# Reading an antibody interface on EAF3, one mutation at a time

The target is the chromatin modification-related protein EAF3 from a Eurotiomycetidae fungus, possibly just one domain of it. The site spans strands, loops and a short helical stretch, mixing aromatic side chains with charges of both signs.

Target sequence: MPPQKQMYQKDEVVLCFHHDILYDAKILDSRLESPEDKNSLYEYRVHYKGWKHTWDDWVSQDRLRKYTEENKELASTLRRQAEAAMRSRTKSGKKKQLI

Starting antibody Fv: VH: EVQLVQSGPELKKPGASVKVSCKASGYDITKNNLNWVRQAPGQGLEWMGWINTYTGKPTYADDFKGRFVFSLDTSVSTAYLQISSLKAEDTAVYYCERVSFPYNWGQGTLVTVSS VL: DIQVTQSPSSLSASVGDRVTITCITSTDVGKMLNWYQQKPGKVPKLLISGASNLQPGVPSRFSGSGSGTDFTLTISSLQPEDVATYYCLQEEEDTDTFGQGTKVEIK

Backbone model:
Amino acid sequence: MPPQKQMYQKDEVVLCFHHDILYDAKILDSRLESPEDKNSLYEYRVHYKGWKHTWDDWVSQDRLRKYTEENKELASTLRRQAEAAMRSRTKSGKKKQLI
Amino acid sequence: EVQLVQSGPELKKPGASVKVSCKASGYDITKNNLNWVRQAPGQGLEWMGWINTYTGKPTYADDFKGRFVFSLDTSVSTAYLQISSLKAEDTAVYYCERVSFPYNWGQGTLVTVSS
Amino acid sequence: DIQVTQSPSSLSASVGDRVTITCITSTDVGKMLNWYQQKPGKVPKLLISGASNLQPGVPSRFSGSGSGTDFTLTISSLQPEDVATYYCLQEEEDTDTFGQGTKVEIK
């Protein structure tokens, strides 16, 4: 079997989940999750744009999205939904939302 | 279970050195960076600096440049804080903290410096 | 390093009172300010990140506001279990800075 392909490259701008929100991020490095597993996926060192480097993190591939207009719109949508959920939690009346 | 387990309390004389350990279990110590924080008895928290657990590079707050050294040994999943030329004002509880969500704090290590 | 001035140093209030704690930073930190609760003999607990983001499991009576240099933690209705020392932490630059803390007690 051929080795698993590296989906993201060093210095690539990506979107990265931190919990339920997608943030702009940059790939710093990559490594195999399980170096002794021939089917191992890569994991990636990321820097969240505008965050301190103390928050740099190794993340699994499923937390990453390509930096496309479609995925940037998704990031915007997730942020708006999270903000709406916080406001609903602090008010007596509920707003009708998709979720 | 994710844990940061620190070494036990230390009693030292002025001028001595101490090395506090912070062992990570339940996760790869290189995944997240570590902060060091201290708290003198009855006083507030002081952020001392952090160590990049991927590169091993430390960064220190201004007041902790000099006698304080952060280091990392990934082969034993352990971060270290070494303090040289101990002074009475170094008496404090020293914490390591994983920079993650949720945050994980070590239980603290009391270092007492008295003549 | 950025300086952080927290006020008051201590306060005493009745159960049900609204409690307000402030932090002022020496330079603009945007929204890069966290709030921590520390009960006696315990490690600090993060309450609020990014000035206003309430952490999971933290009661909704806690809220944070502000940006730039002026920040506020509010407890809308003080409860007995809220007796603690509260700290803000700025994290804008490569180094963080705690405020000196606010001890909150019940009358």
């Amino acid at each position: 079997m051929p080795p698993q392909k590296q989906m993201y490259q060093k210095d690539e701008v990506v979107l990265c989940f931190h919990h339920d929100i997608l943030y702009d991020a940059k790939i710093l490095d990559s490594r195999l999750e399980s170096p002794e597993d021939k089917n191992s996926l890569y994991e990636y060192r990321v820097h969240y744009k505008g965050w301190k480097h103390t928050w740099d993190d190794w993340v699994s591939q499923d937390r990453l999205r390509k930096y496309t207009e479609e995925n940037k719109e998704l990031a915007s949508t997730l942020r708006r939904q999270a903000e709406a959920a916080m406001r609903s939690r602090t008010k007596s009346g509920k707003k009708k939302q998709l979720i | 279970e994710v844990q940061l387990v620190q070494s036990g309390p230390e009693l030292k004389k002025p001028g001595a050195s101490v090395k506090v350990s912070c062992k990570a279990s339940g996760y790869d110590i290189t995944k997240n960076n570590l902060n060091w924080v201290r708290q003198a008895p009855g006083q507030g928290l002081e952020w001392m600096g952090w160590i990049n657990t991927y590169t091993g590079k430390p960064t220190y707050a201004d007041d902790f440049k000099g006698r304080f050294v952060f280091s990392l040994d990934t082969s034993v999943s352990t971060a270290y804080l070494q303090i040289s030329s101990l002074k009475a004002e170094d008496t404090a509880v020293y914490y390591c903290e994983r920079v993650s969500f949720p945050y994980n704090w070590g239980q603290g290590t009391l270092v007492t410096v008295s003549s | 390093d950025i300086q952080v001035t927290q006020s008051p140093s201590s306060l005493s209030a009745s159960v049900g009172d609204r409690v307000t704690i402030t932090c002022i930073t020496s330079t603009d930190v945007g929204k890069m300010l966290n709030w921590y609760q520390q009960k006696p003999g315990k490690v600090p607990k993060l309450l609020i990140s990014g000035a206003s983001n309430l952490q999971p499991g933290v009661p909704s009576r806690f809220s944070g506001s502000g940006s730039g240099t002026d920040f506020t933690l509010t407890i809308s209705s003080l409860q007995p279990e809220d007796v603690a020392t509260y700290y803000c932490l700025q994290e804008e630059e490569d180094t963080d800075t705690f405020g000196q803390g606010t001890k909150v007690e019940i009358k």

Nothing here has been assayed: the structures and every effect on binding are model predictions. Numbering runs sequentially along each chain rather than following an antibody scheme. Each step makes one mutation in the parent sequence, meaning the best design up to that point.

## The CDR-H2 tyrosine and CDR-L3

We begin with heavy-chain Y54L. This CDR-H2 tyrosine hydrogen-bonds to target D29 and lies against both that residue and target W58. Predicted engagement of the target wanes, and the model cannot place the variant reliably. Leucine has neither a hydroxyl nor a flat ring, so either loss could be responsible. The tyrosine stays.

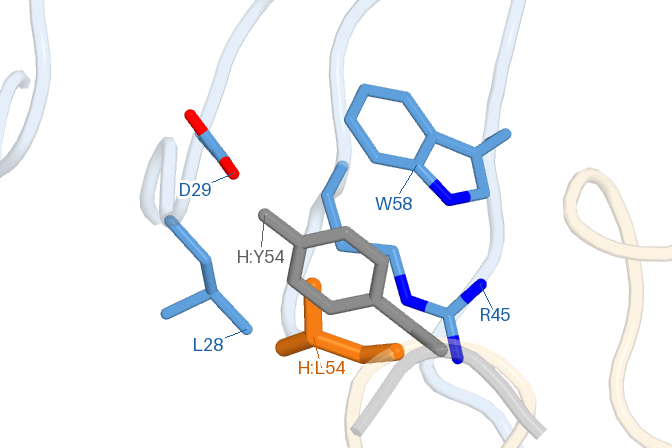
Heavy-chain Y54L near target D29, R45 and W58, with the old side chain gray, the new one orange and target residues blue. Here and below, any dashes link polar atoms that lie close in one sampled model; some don't hold up in repeat predictions, and the text doesn't count them.

Next is light-chain E91S in CDR-L3, where the glutamate rests against target K52. The computed binding call is essentially unchanged from the parent sequence. Serine hydrogen-bonds to the same lysine, which suggests that a small polar group can stand in for the acid. With nothing gained, it is not carried forward.

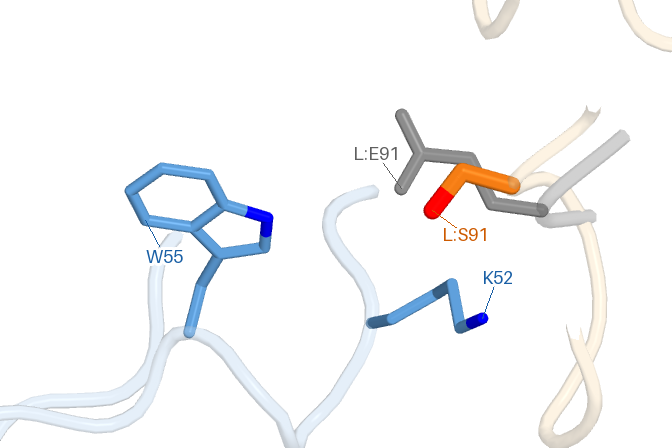
Light-chain E91S beside target K52 and W55.

## Heavy-chain loops around target W55 and D57

Heavy-chain S100L replaces a CDR-H3 serine that only grazes target W55. As long as this leucine is included, the binder is expected to underperform the parent sequence. No dependable pose emerges. The serine's slight contact doesn't explain the drop, though a larger side chain might crowd the loop. The mutation is dropped.

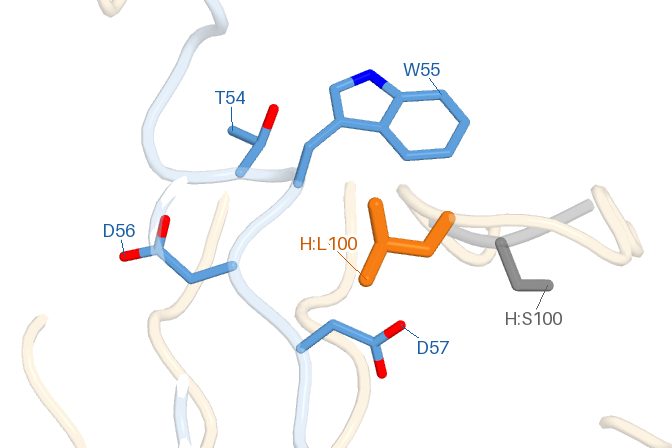
Heavy-chain S100L laid onto the earlier design's pose, with target T54, W55, D56 and D57.

In CDR-H1, heavy-chain N32L changes an asparagine that hydrogen-bonds to target D57. Its predicted affinity is diminished, and the binding geometry becomes uncertain. Leucine is similar in size but cannot donate a hydrogen bond, so it probably leaves the carboxylate facing a nonpolar surface. The asparagine remains.

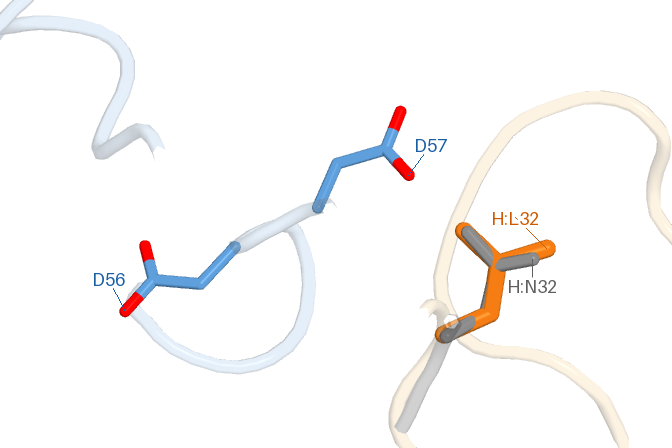
Heavy-chain N32L laid onto the earlier design's pose, with target D56 and D57.

Back in CDR-H3, heavy-chain Y103E swaps out a ring that leans on target W55. Modelled engagement intensifies, and this variant becomes the parent sequence. The glutamate makes no lasting contact with the target, and the pose shifts. The contacts don't account for the gain, although removing the ring may let the Fv settle differently around the tryptophan.

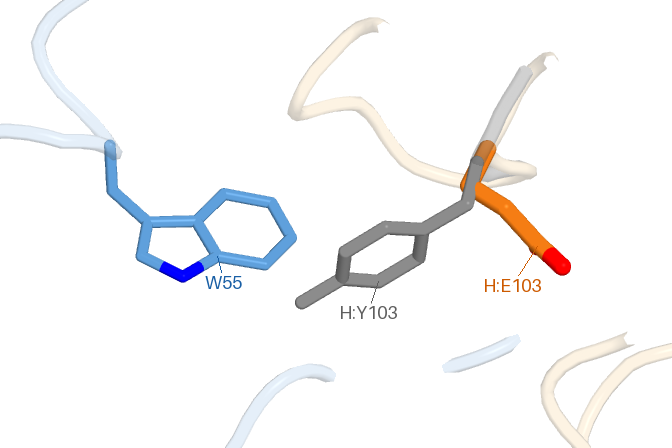
Heavy-chain Y103E next to target W55.

## Polar positions facing target R45, K52 and D57

Heavy-chain N52L alters a CDR-H2 asparagine that just brushes target R45. The predicted binding call is much weaker than for the parent sequence, with no trustworthy pose. A branched hydrocarbon is plausibly a poor neighbour for the arginine's charged tip. The mutation is discarded.

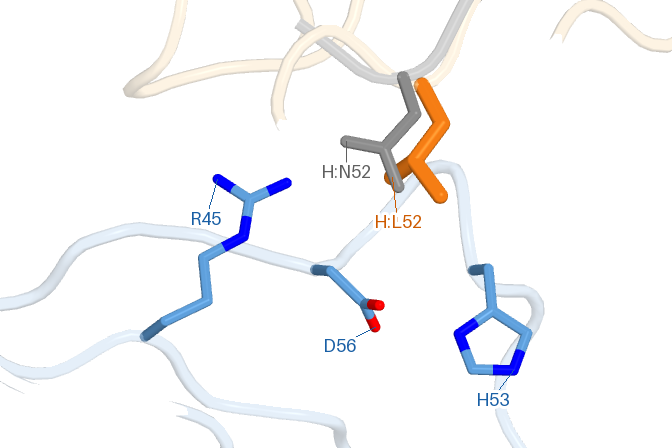
Heavy-chain N52L among target R45, H53 and D56.

Light-chain T95V replaces a CDR-L3 threonine in marginal contact with target K52. With valine included, the binder is predicted to track the parent sequence closely. The pose shifts and the valine has no consistent target partner, so the hydroxyl seems to contribute little. The parent sequence stands.

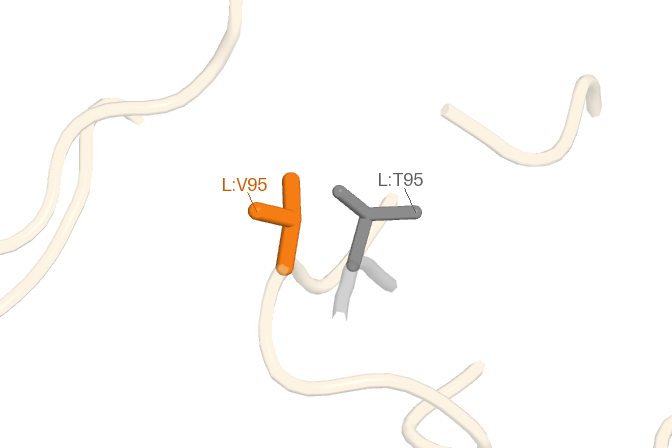
Light-chain T95V, with no target residue close enough to be drawn.

Heavy-chain N32D returns to the asparagine that hydrogen-bonds to target D57. Here computed affinity falls sharply, and the model finds no convincing arrangement. Aspartate keeps the shape but loses the donor and adds negative charge near target D56 and D57. Losing the donor would explain both substitutions at this position, and repulsion would explain why this one costs more. It is not kept.

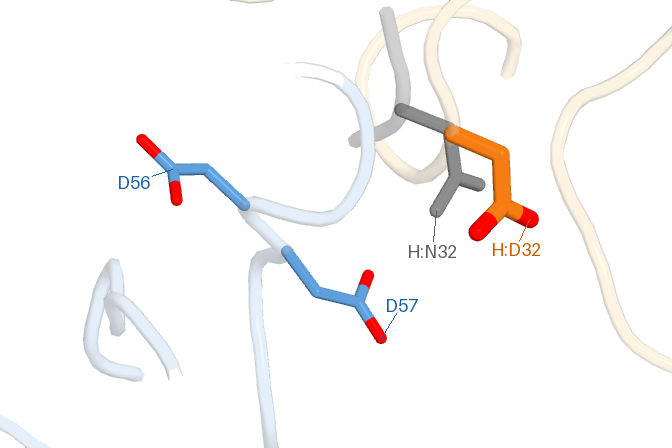
Heavy-chain N32D near target D56 and D57.

Light-chain E91R reverses the charge of a glutamate that, in the current pose, lightly touches target K52 and W55. Predicted engagement wanes steeply, leaving the pose unresolved. Since serine is tolerated here, losing the acid is unlikely to be the whole problem. More probably, a long cation fits badly near target K52 and K96. The glutamate is retained.

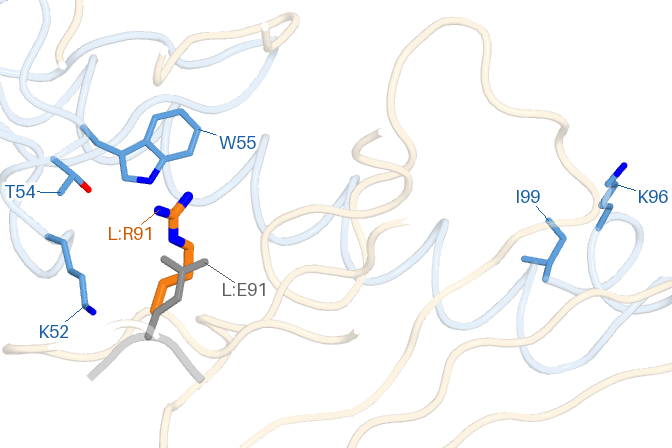
Light-chain E91R with target K52, T54, W55, K96 and I99.

## The target's short helix and neighbouring loop

Heavy-chain W50E replaces the CDR-H2 tryptophan that covers target H53 and T54. The modelled binding call is far weaker than for the parent sequence, and no reliable complex is found. Glutamate likely cannot replace the indole's broad surface, and it would be costly to bury. The mutation is rejected.

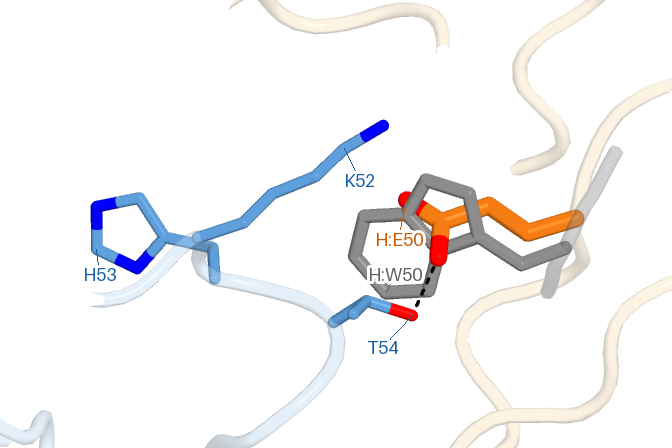
Heavy-chain W50E facing target K52, H53 and T54.

Heavy-chain V99H changes a CDR-H3 valine nestled against target W55. As long as histidine is present, the binder is expected to fall far short of the parent sequence. Its placement is uncertain, but a larger, more polar ring may not fit a space suited to a compact hydrophobe. The valine stays.

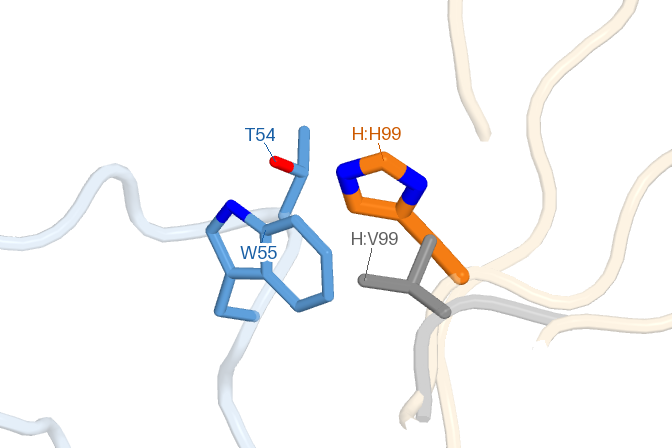
Heavy-chain V99H beside target T54 and W55.

Light-chain G50H adds a side chain in CDR-L2, where the glycine has no persistent target contact. Predicted affinity improves greatly, making this the new parent sequence. The histidine sits against target W51 and W55, and the pose shifts. Light-chain M32 now meets target W51, light-chain S49 meets target W55, and light-chain N53 hydrogen-bonds to target Y23. The ring seems to fill vacant space by the two tryptophans and bring its neighbours into reach.

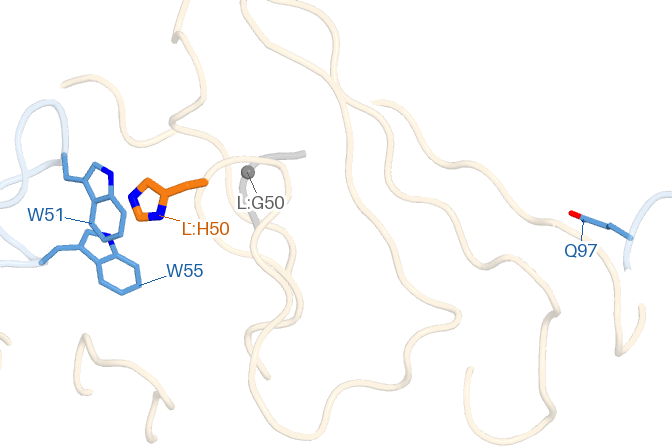
Light-chain G50H with target W51, W55 and Q97.

Light-chain D96N neutralises the CDR-L3 aspartate that forms a salt bridge with target K52. Computed engagement wanes, so the aspartate is kept. Asparagine still touches and hydrogen-bonds to the lysine, while light-chain M32 picks up target G50 and light-chain P56 picks up target H19. However, heavy-chain T30 loses its backbone hydrogen bond to target R45, and heavy-chain K31 loses both its salt bridge with target D57 and a hydrogen bond to the backbone of target W58. The charge pair may help position the whole Fv.

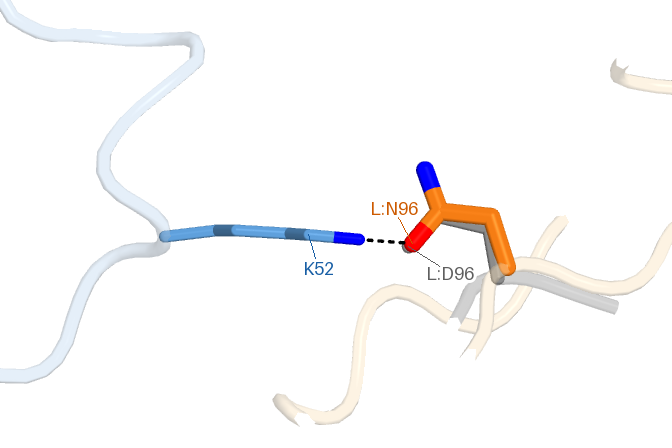
Light-chain D96N beside target K52.

## CDR-H2 against target H53, T54 and R45

Heavy-chain W50H puts a smaller ring in place of the tryptophan spanning target H53 and T54. The predicted binding call is much weaker than for the parent sequence. Histidine reaches target T54 but no longer target H53. Taken with the glutamate result, this suggests that the indole's full area matters and aromatic character alone is insufficient. The tryptophan remains.

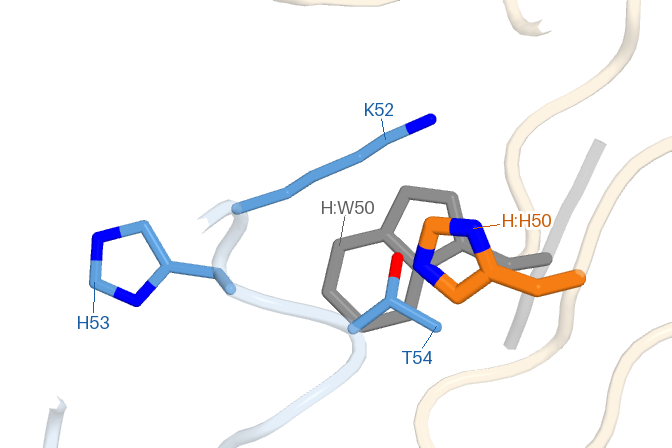
Heavy-chain W50H facing target K52, H53 and T54.

Heavy-chain N52D places an acid where asparagine skims target R45. With it included, the binder is expected to outbind the parent sequence, and it is carried forward. Aspartate forms a salt bridge with the arginine. Heavy-chain K31 trades its salt bridge with target D57 for one with target E43 and settles against target W58. Heavy-chain T30 and K31 both lose backbone hydrogen bonds to target R45. Complementing the arginine's charge probably outweighs those losses, and a preference for polar partners would also explain the leucine result.

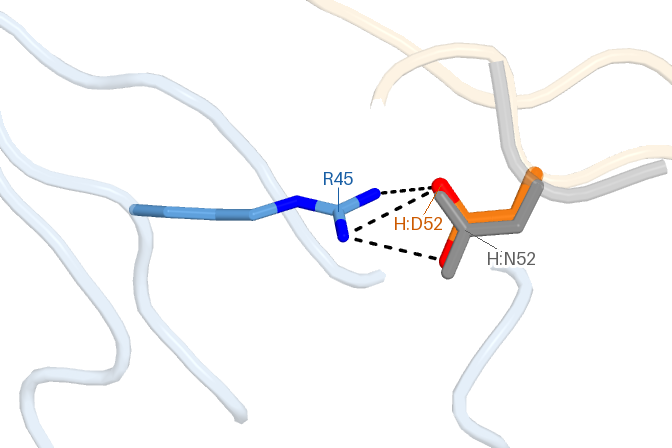
Heavy-chain N52D next to target R45.

## The interface as a whole

The best design combines heavy-chain N52D and Y103E with light-chain G50H. It is predicted to bind far better than the starting Fv, with a confidently modelled interface.

Final sequence: VH: EVQLVQSGPELKKPGASVKVSCKASGYDITKNNLNWVRQAPGQGLEWMGWIDTYTGKPTYADDFKGRFVFSLDTSVSTAYLQISSLKAEDTAVYYCERVSFPENWGQGTLVTVSS VL: DIQVTQSPSSLSASVGDRVTITCITSTDVGKMLNWYQQKPGKVPKLLISHASNLQPGVPSRFSGSGSGTDFTLTISSLQPEDVATYYCLQEEEDTDTFGQGTKVEIK

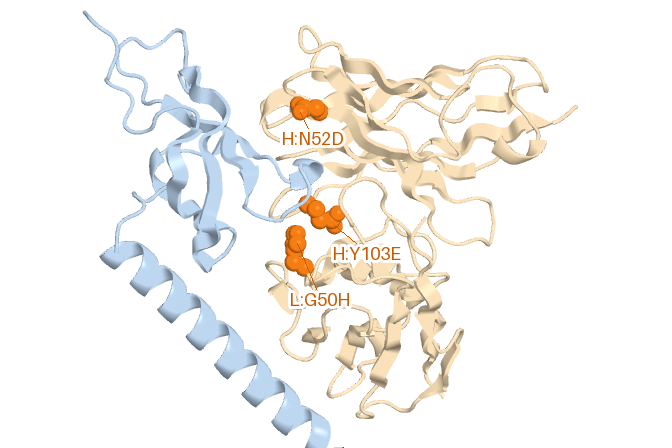
The final complex, with the target pale blue, the binder pale orange and side chains that differ from the start as orange spheres.

The predictions favor well-fitted packing around the target's aromatic residues. That means heavy-chain W50 over target H53 and T54, compact heavy-chain V99 against target W55, and light-chain H50 against target W51 and W55. Heavy-chain Y54 supplies both a ring for target W58 and a hydrogen bond for target D29.

Around that core, they favor matched polar partners: heavy-chain D52 for target R45, light-chain D96 for target K52, and the amide of heavy-chain N32 for target D57. Heavy-chain 103 does better with glutamate than tyrosine, for unclear reasons, while light-chain 91 tolerates serine and light-chain 95 tolerates valine.

The changes they disfavor are shrinking heavy-chain W50 or Y54, enlarging heavy-chain V99 or S100, and putting leucine at heavy-chain 32 or 52. Also avoid neutralising light-chain D96 or introducing like charges, whether an acid facing target D57 or an arginine beside target K52.